# Nanobody replacements against a BolA-like protein

The target is a BolA-like protein from Metakinetoplastina.

Target sequence: MFRMTRLRMAITAADIEAKLRNSEKLKPVHGVKVVDVSGGCGSFFNITVTSAAFRDRSLVQQHRLVNEVLKGEIPLIHGFSLTTKVE

Starting nanobody, numbered sequentially rather than by an antibody scheme: EVQLVESGGGLVQPGGSLRLSCTASGMILGIIEMGWYRQAPGNQRELAATIDSDGVKTYADSVKGRFTISRDKNTVYLQMNSLKPEDTAVYYCHLLALINSYVSRYYWGQGTQVTVSS

This is the structural model for those sequences.
Amino acid sequence: MFRMTRLRMAITAADIEAKLRNSEKLKPVHGVKVVDVSGGCGSFFNITVTSAAFRDRSLVQQHRLVNEVLKGEIPLIHGFSLTTKVE
Amino acid sequence: EVQLVESGGGLVQPGGSLRLSCTASGMILGIIEMGWYRQAPGNQRELAATIDSDGVKTYADSVKGRFTISRDKNTVYLQMNSLKPEDTAVYYCHLLALINSYVSRYYWGQGTQVTVSS
């Protein structure tokens, strides 16, 4: 599926973490944890985001917001599991 | 275990139509978004169309007016009209689902080939 990712366009946990921490839509970010659970292949990640931007938003809205921030990364990976926290 | 099954691809002449379908199965607490991305040879996967839990639809500019996305429960459809050779690609169903009360997971289907050629 992602034939080019091993040599050219592998997304790392650090790439995703930086994208989330620096997002204007998620400020203020209180915490980000990203773990590559695909054995280092950069194809599947467990993501936890703690942000005040989630306050007064439904769970669906919180997860949709993170999906928007990662829209550029989603086509390059197989997927992720996401947990959101306000504090 | 969540699975996506796509169907409806094929070969069609320019100007023709195809309808793609994708059914999500497994333990899903809620659907946040479903839709279709596509990948032409040598290109990165790109968005074609999405529909969210509120029924809000988003389309790539290249397909607006020609493609219509819809959803019935766990099945998403893409009606593709006025097809052009540049629509040739593997079309991937995607799903963002709540799998429990605080965790969501993103899923891709296996892809279905759409080829538009005379």

Every structure and binding effect described here is a prediction, not a measurement.

## CDR3 beside the target's strand

Problem: Rate the nanobody replacement Tyr102Glu: is it predicted to help, hurt or be neutral?

Solution: It helps greatly, and this mutant becomes the baseline. Tyrosine rests against target Thr83, whereas glutamate only grazes that residue and its surroundings. The contacts leave the gain unexplained.

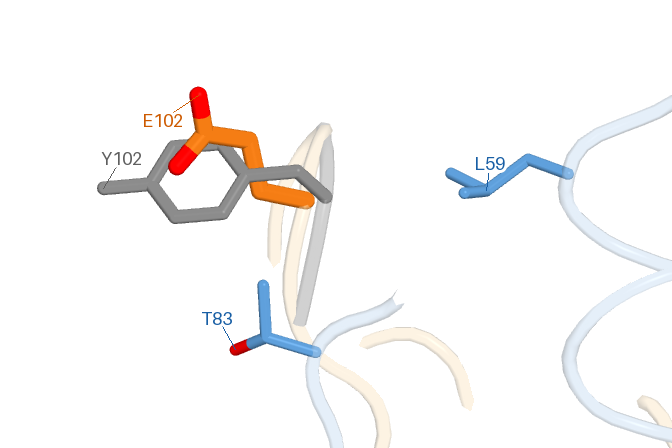
Tyr102Glu near target Leu59 and Thr83, with the old side chain gray, the new one orange and target residues blue. Each close-up shows one of several predicted models, with close polar atoms joined by dashes; the discussion ignores those that don't recur across predictions.

Problem: Is Val103Thr neutral for predicted binding?

Solution: No, it's detrimental. Threonine turns a glancing contact into a hydrogen bond with target Thr83, but the binder's Trp108 loses target Pro75. An added hydrogen bond need not be a net gain.

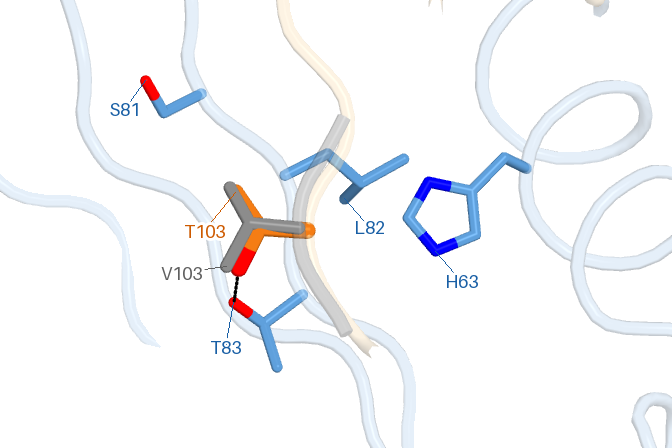
Val103Thr with target His63, Ser81, Leu82 and Thr83.

Problem: If we introduce Ser104Pro, should we expect improvement?

Solution: No, expect a steep decline. Serine packs against and hydrogen-bonds to target His63, while its backbone pairs with target Leu82. Proline has neither a hydroxyl nor a backbone NH, and the mutant cannot be placed reliably on the target.

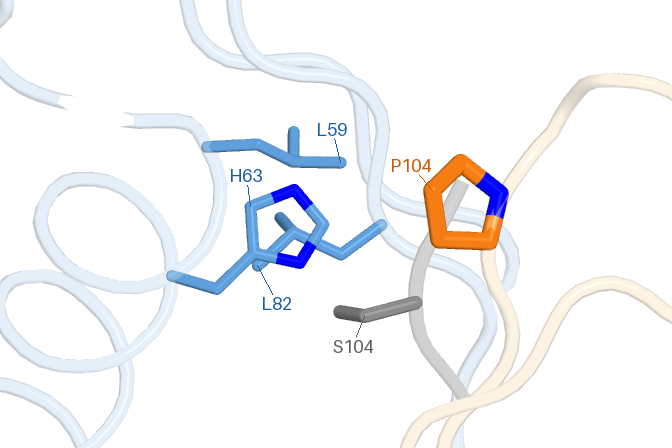
Ser104Pro with target Leu59, His63 and Leu82.

## The target's helix and nearby loops of the binder

Problem: Estimate whether Leu98Tyr, in CDR3, improves, impairs or maintains binding.

Solution: It likely impairs it severely. Leucine touches target Leu59; tyrosine also reaches His63 and Val60, hydrogen-bonding to the latter's backbone. However, the binder's Ile32 loses target Val60, His63 and Arg64, suggesting that tyrosine crowds out a neighbor.

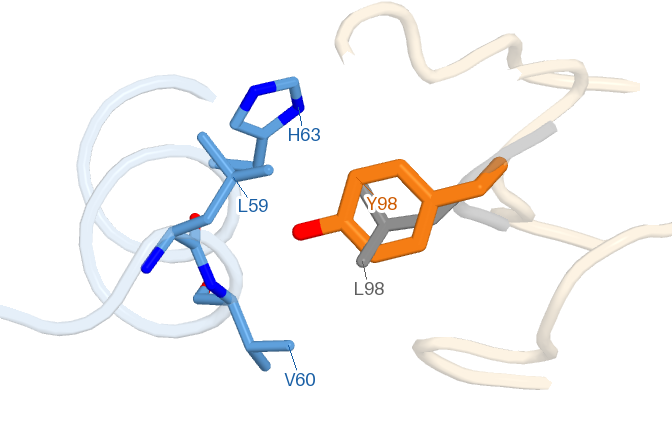
Leu98Tyr with target Leu59, Val60 and His63.

Problem: Rate Leu98Ser with Ser104Ile: do the predictions say helps, hurts or neutral?

Solution: The pair hurts badly, and no dependable binding arrangement emerges. It removes both the greasy side chain at target Leu59 and the hydroxyl at target His63, so either replacement could be responsible.

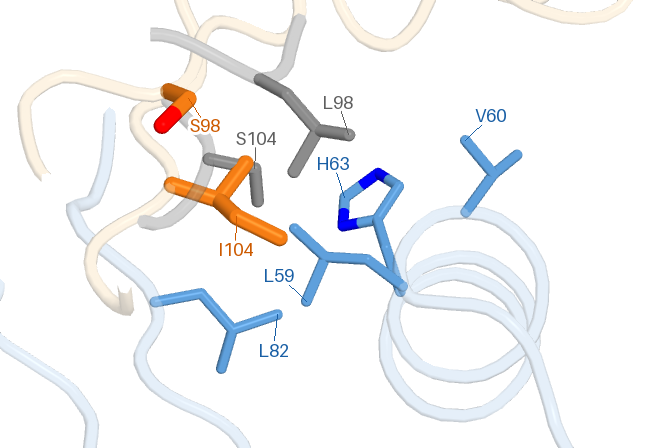
Leu98Ser and Ser104Ile with target Leu59, Val60, His63 and Leu82.

Problem: Is Glu102Asp a neutral change in the model?

Solution: No, it's strongly detrimental. Aspartate skims the same target residues as glutamate, while the binder's Trp108 loses target Pro75. Negative charge alone is evidently insufficient. Length may matter, though the local contacts don't show how.

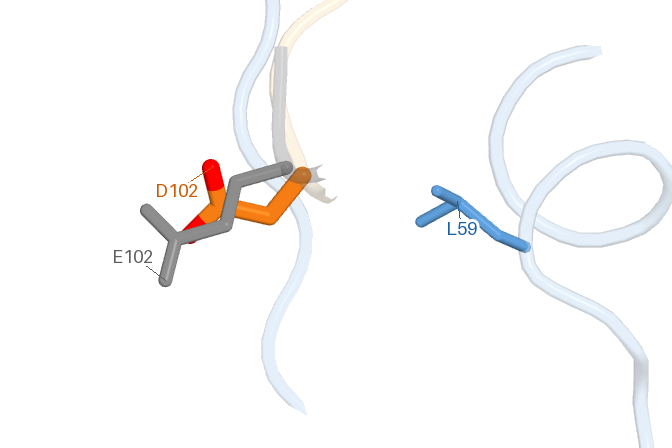
Glu102Asp near target Leu59.

Problem: Should we expect Ser53Tyr in CDR2, with Leu96Lys in CDR3, to improve the binder?

Solution: No, expect a large decline. Position 53 trades a hydrogen bond to target Arg64 for packing on Val60. Lysine keeps leucine's contact with target Phe80 but loses Asn67. A charge beside that aromatic ring may be costly, but the two effects cannot be separated.

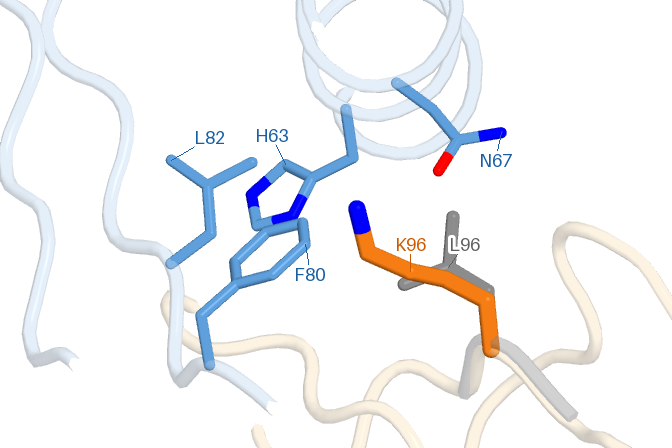
Leu96Lys with target His63, Asn67, Phe80 and Leu82.

Problem: Estimate the effect of Ser53Ile with Glu102Ser on binding.

Solution: They likely impair it sharply. Isoleucine cannot hydrogen-bond to target Arg64 and only brushes Val60, while serine at 102 makes the same faint contacts as glutamate. Both mutants lacking Ser53 fare poorly, but each carries a second replacement.

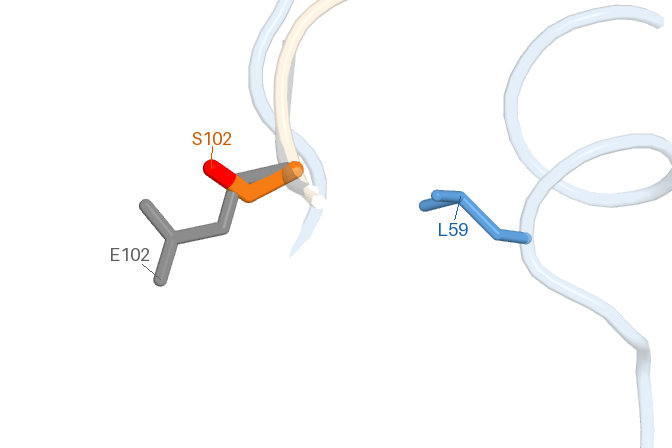
Glu102Ser near target Leu59.

Problem: Rate Leu98Phe with Val103Thr: predicted help, harm or neither?

Solution: They help, and both enter the baseline. Phenylalanine extends the packing from target Leu59 to Val60 and His63, and threonine hydrogen-bonds to target Thr83. The binder's Ile32 loses target Val60 but, unlike with tyrosine at 98, keeps its other contacts. Since Val103Thr alone hurts, the ring or the combination probably supplies the gain.

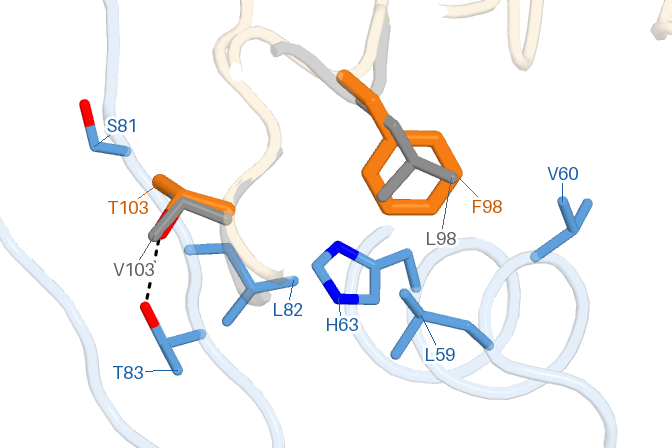
Leu98Phe and Val103Thr with target Leu59, Val60, His63, Ser81, Leu82 and Thr83.

Problem: Is Phe98Val neutral as far as computed binding goes?

Solution: No, it's very detrimental. Valine keeps target Leu59 but loses Val60 and His63. The binder's Ile32 regains target Val60, yet that apparently cannot make up for the ring's coverage of the helix.

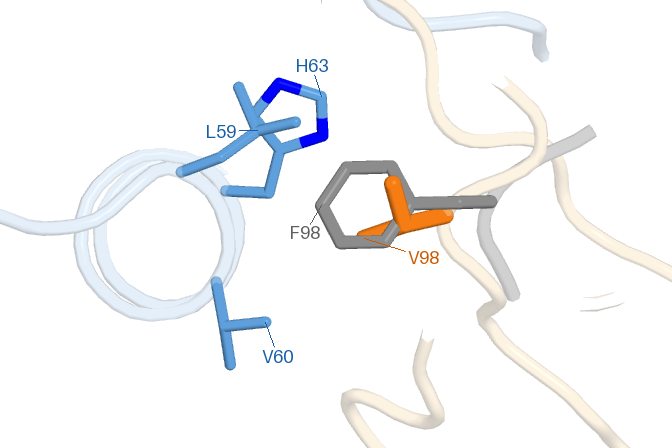
Phe98Val with target Leu59, Val60 and His63.

## CDR3's backbone pairing, and CDR1

Problem: If we introduce Ser104Val, should we expect a better binder?

Solution: No, expect a much worse one, with no trustworthy placement on the target. Valine has a backbone NH available for target Leu82, so proline's lack of one cannot be the whole story. Serine's small size, its hydrogen bond to target His63, or both seem necessary.

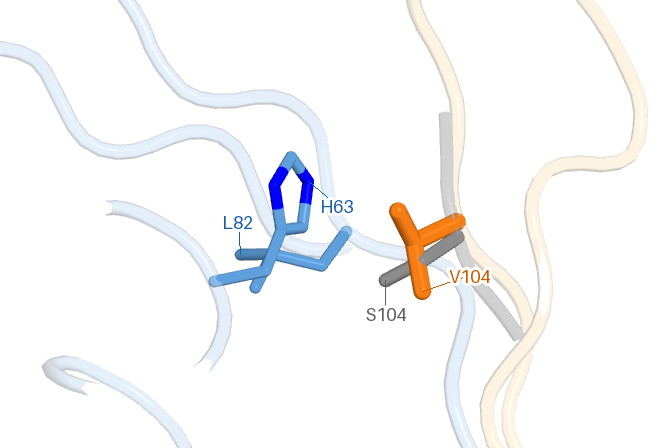
Ser104Val with target His63 and Leu82.

Problem: Estimate whether Leu29Tyr, in CDR1, improves, impairs or maintains binding.

Solution: It likely maintains it, and the baseline stands. Neither side chain touches the target consistently, which probably explains the tolerance.

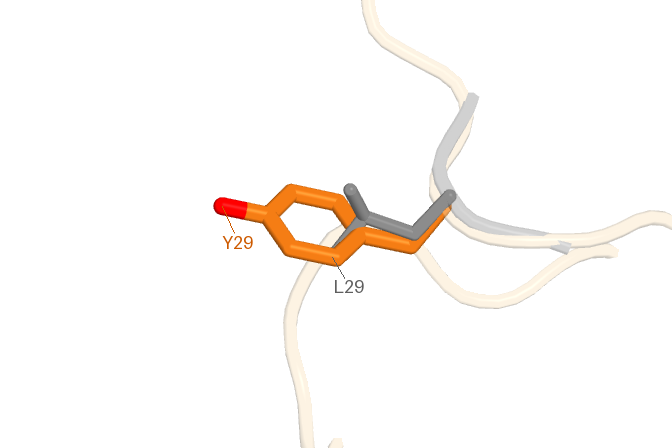
Leu29Tyr, with no target residue close enough to draw.

Problem: Rate the predicted effect of Arg105Ser: helps, hurts or neutral?

Solution: It hurts. Serine preserves the hydrogen bond to target Ser81 but loses the packing on Phe44. The binder's Arg45 and Trp108 also lose target Pro75. Arginine's long side chain probably matters for reaching the Phe44 ring.

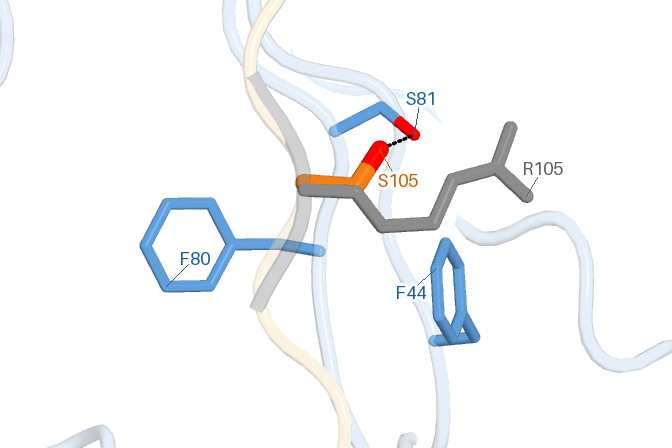
Arg105Ser with target Phe44, Phe80 and Ser81.

## Around target Phe80 and back along CDR3

Problem: Is Tyr106Leu neutral in the predictions?

Solution: No, it's beneficial, and it joins the baseline. Leucine keeps tyrosine's packing on target Ile74 and Phe80, along with the backbone bond to Phe80, and adds Ile77 and Gly79. The binder's Leu96 also regains target Phe80. A compact side chain seems to settle better into this largely nonpolar patch.

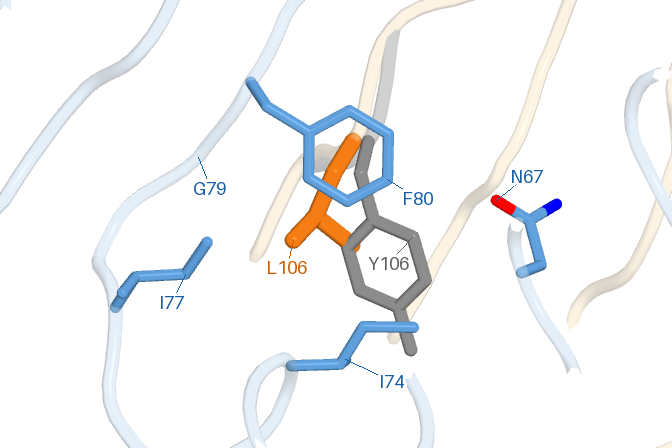
Tyr106Leu with target Asn67, Ile74, Ile77, Gly79 and Phe80.

Problem: Should we expect improvement from Phe98Glu with Leu106Trp?

Solution: No, expect a major decline. Glutamate loses target Val60 and His63 and puts a charge against Leu59. Tryptophan loses target Ile77 and Gly79, and the binder's Ser53 loses its bond to target Arg64. Either replacement could drive the drop.

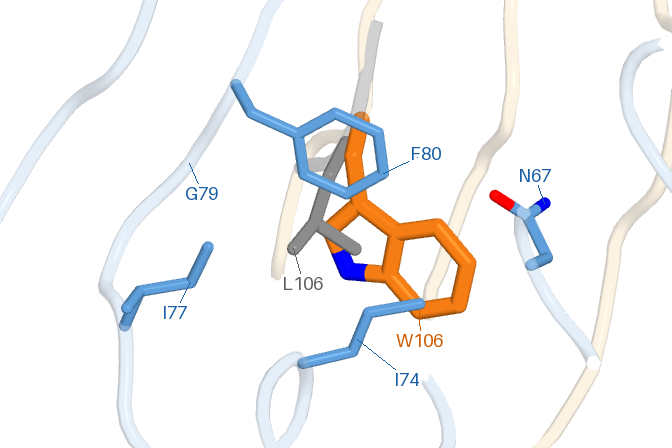
Leu106Trp with target Asn67, Ile74, Ile77, Gly79 and Phe80.

Problem: Estimate how Leu106Asn affects binding.

Solution: It likely maintains it, so leucine stays. Asparagine gives up target Ile74 and Ile77 but still packs on Gly79 and Phe80, adding hydrogen bonds to Asn67 and the Phe80 backbone. Polar bonds apparently offset the lost packing, so size may matter more here than greasiness.

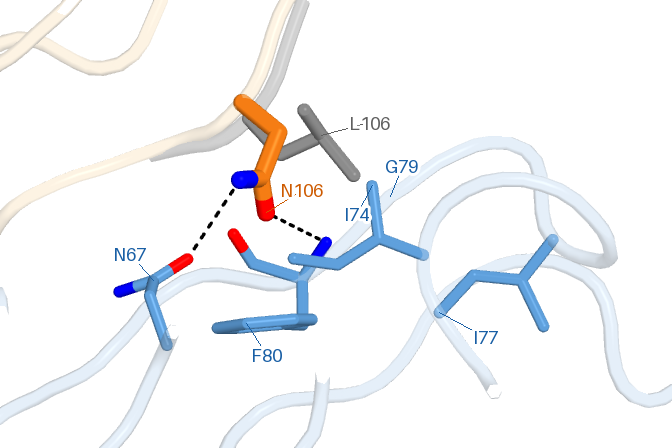
Leu106Asn with target Asn67, Ile74, Ile77, Gly79 and Phe80.

Problem: Rate Phe98Leu: is it modelled to help, hurt or be neutral?

Solution: It hurts. Leucine now touches the same target residues as phenylalanine, Leu59, Val60 and His63, so the contacts alone don't explain the loss. The flat ring may fit more snugly. This single reversal shows that Phe98 itself contributes.

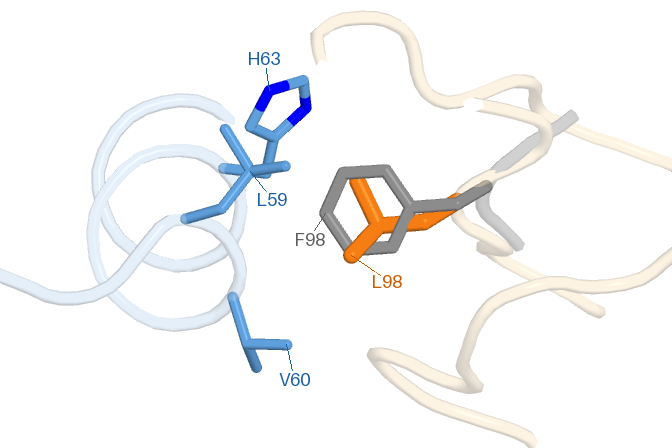
Phe98Leu with target Leu59, Val60 and His63.

Problem: Is Ser101Thr neutral for predicted binding?

Solution: Yes, neutral, and the baseline is unchanged. Both side chains merely brush target Leu59, so an extra methyl group probably has little to engage.

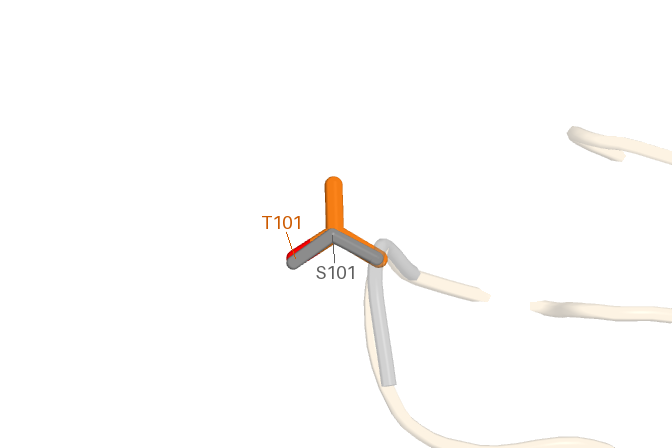
Ser101Thr, with no target residue near enough to show.

Problem: If we introduce Leu96Phe with Thr103Ile, should we expect improvement?

Solution: No, expect no meaningful change, and neither is kept. Phenylalanine adds target Ile74 to its contacts with Asn67 and Phe80. Isoleucine still packs on target Ser81 but loses the Thr83 hydrogen bond, and the binder's Leu106 loses target Ile77. The effects may cancel, or each may be small.

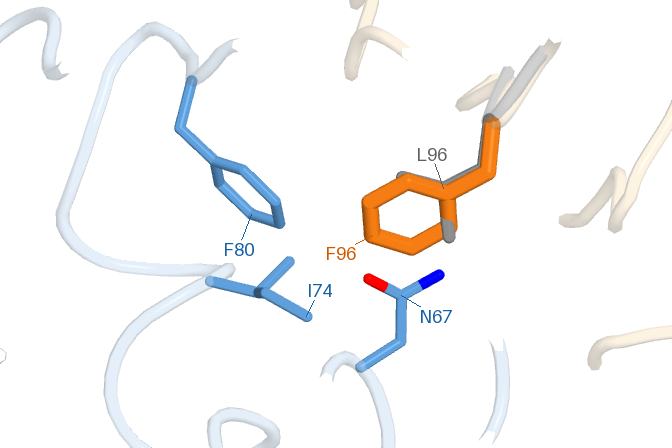
Leu96Phe with target Asn67, Ile74 and Phe80.

## What this target wants

The best design carries Leu98Phe, Tyr102Glu, Val103Thr and Tyr106Leu. It is predicted to bind far better than the starting nanobody, with a confidently modelled interface.

Final sequence: EVQLVESGGGLVQPGGSLRLSCTASGMILGIIEMGWYRQAPGNQRELAATIDSDGVKTYADSVKGRFTISRDKNTVYLQMNSLKPEDTAVYYCHLLAFINSETSRLYWGQGTQVTVSS

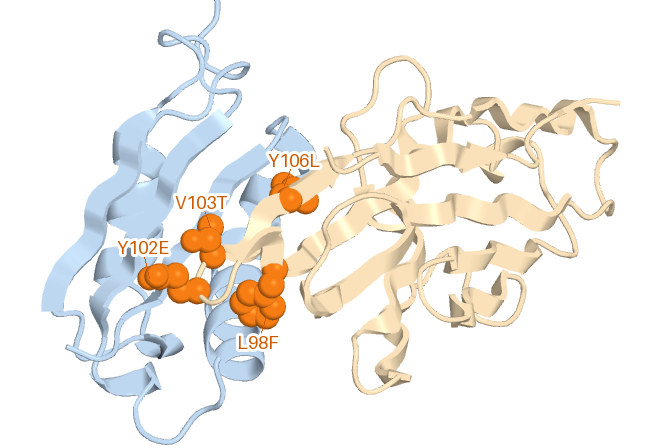
The final complex, with the target pale blue, the binder pale orange and the replaced side chains as orange spheres.

The predictions favor a CDR3 that pairs with the target's strand, with binder positions 104 and 106 bonding backbone to backbone with target Leu82 and Phe80. Position 104 wants serine, and 105 does better with arginine reaching target Phe44 than with serine. Position 106 prefers a medium-sized leucine or asparagine to tyrosine. Glutamate is favored at 102 for reasons the contacts don't reveal, while threonine at 103 has no demonstrated benefit of its own.

On the target's helix, the predictions favor binder Phe98 across Leu59, Val60 and His63, and a nonpolar residue at 96 beside target Asn67 and Phe80. The binder's Asp52 and Asp54 form salt bridges with target Arg64, supported by Ser53, while framework residues Tyr37, Gln44, Arg45 and Trp108 cover target Ile74 through His78. Of these supporting residues, only Ser53 is ever replaced.

The predictions argue against proline or valine at binder position 104, tyrosine or valine at 98, and aspartate at 102. Bulky residues at 53, lysine at 96, serine or glutamate at 98 and tryptophan at 106 are also suspect, though they appear only in double mutants.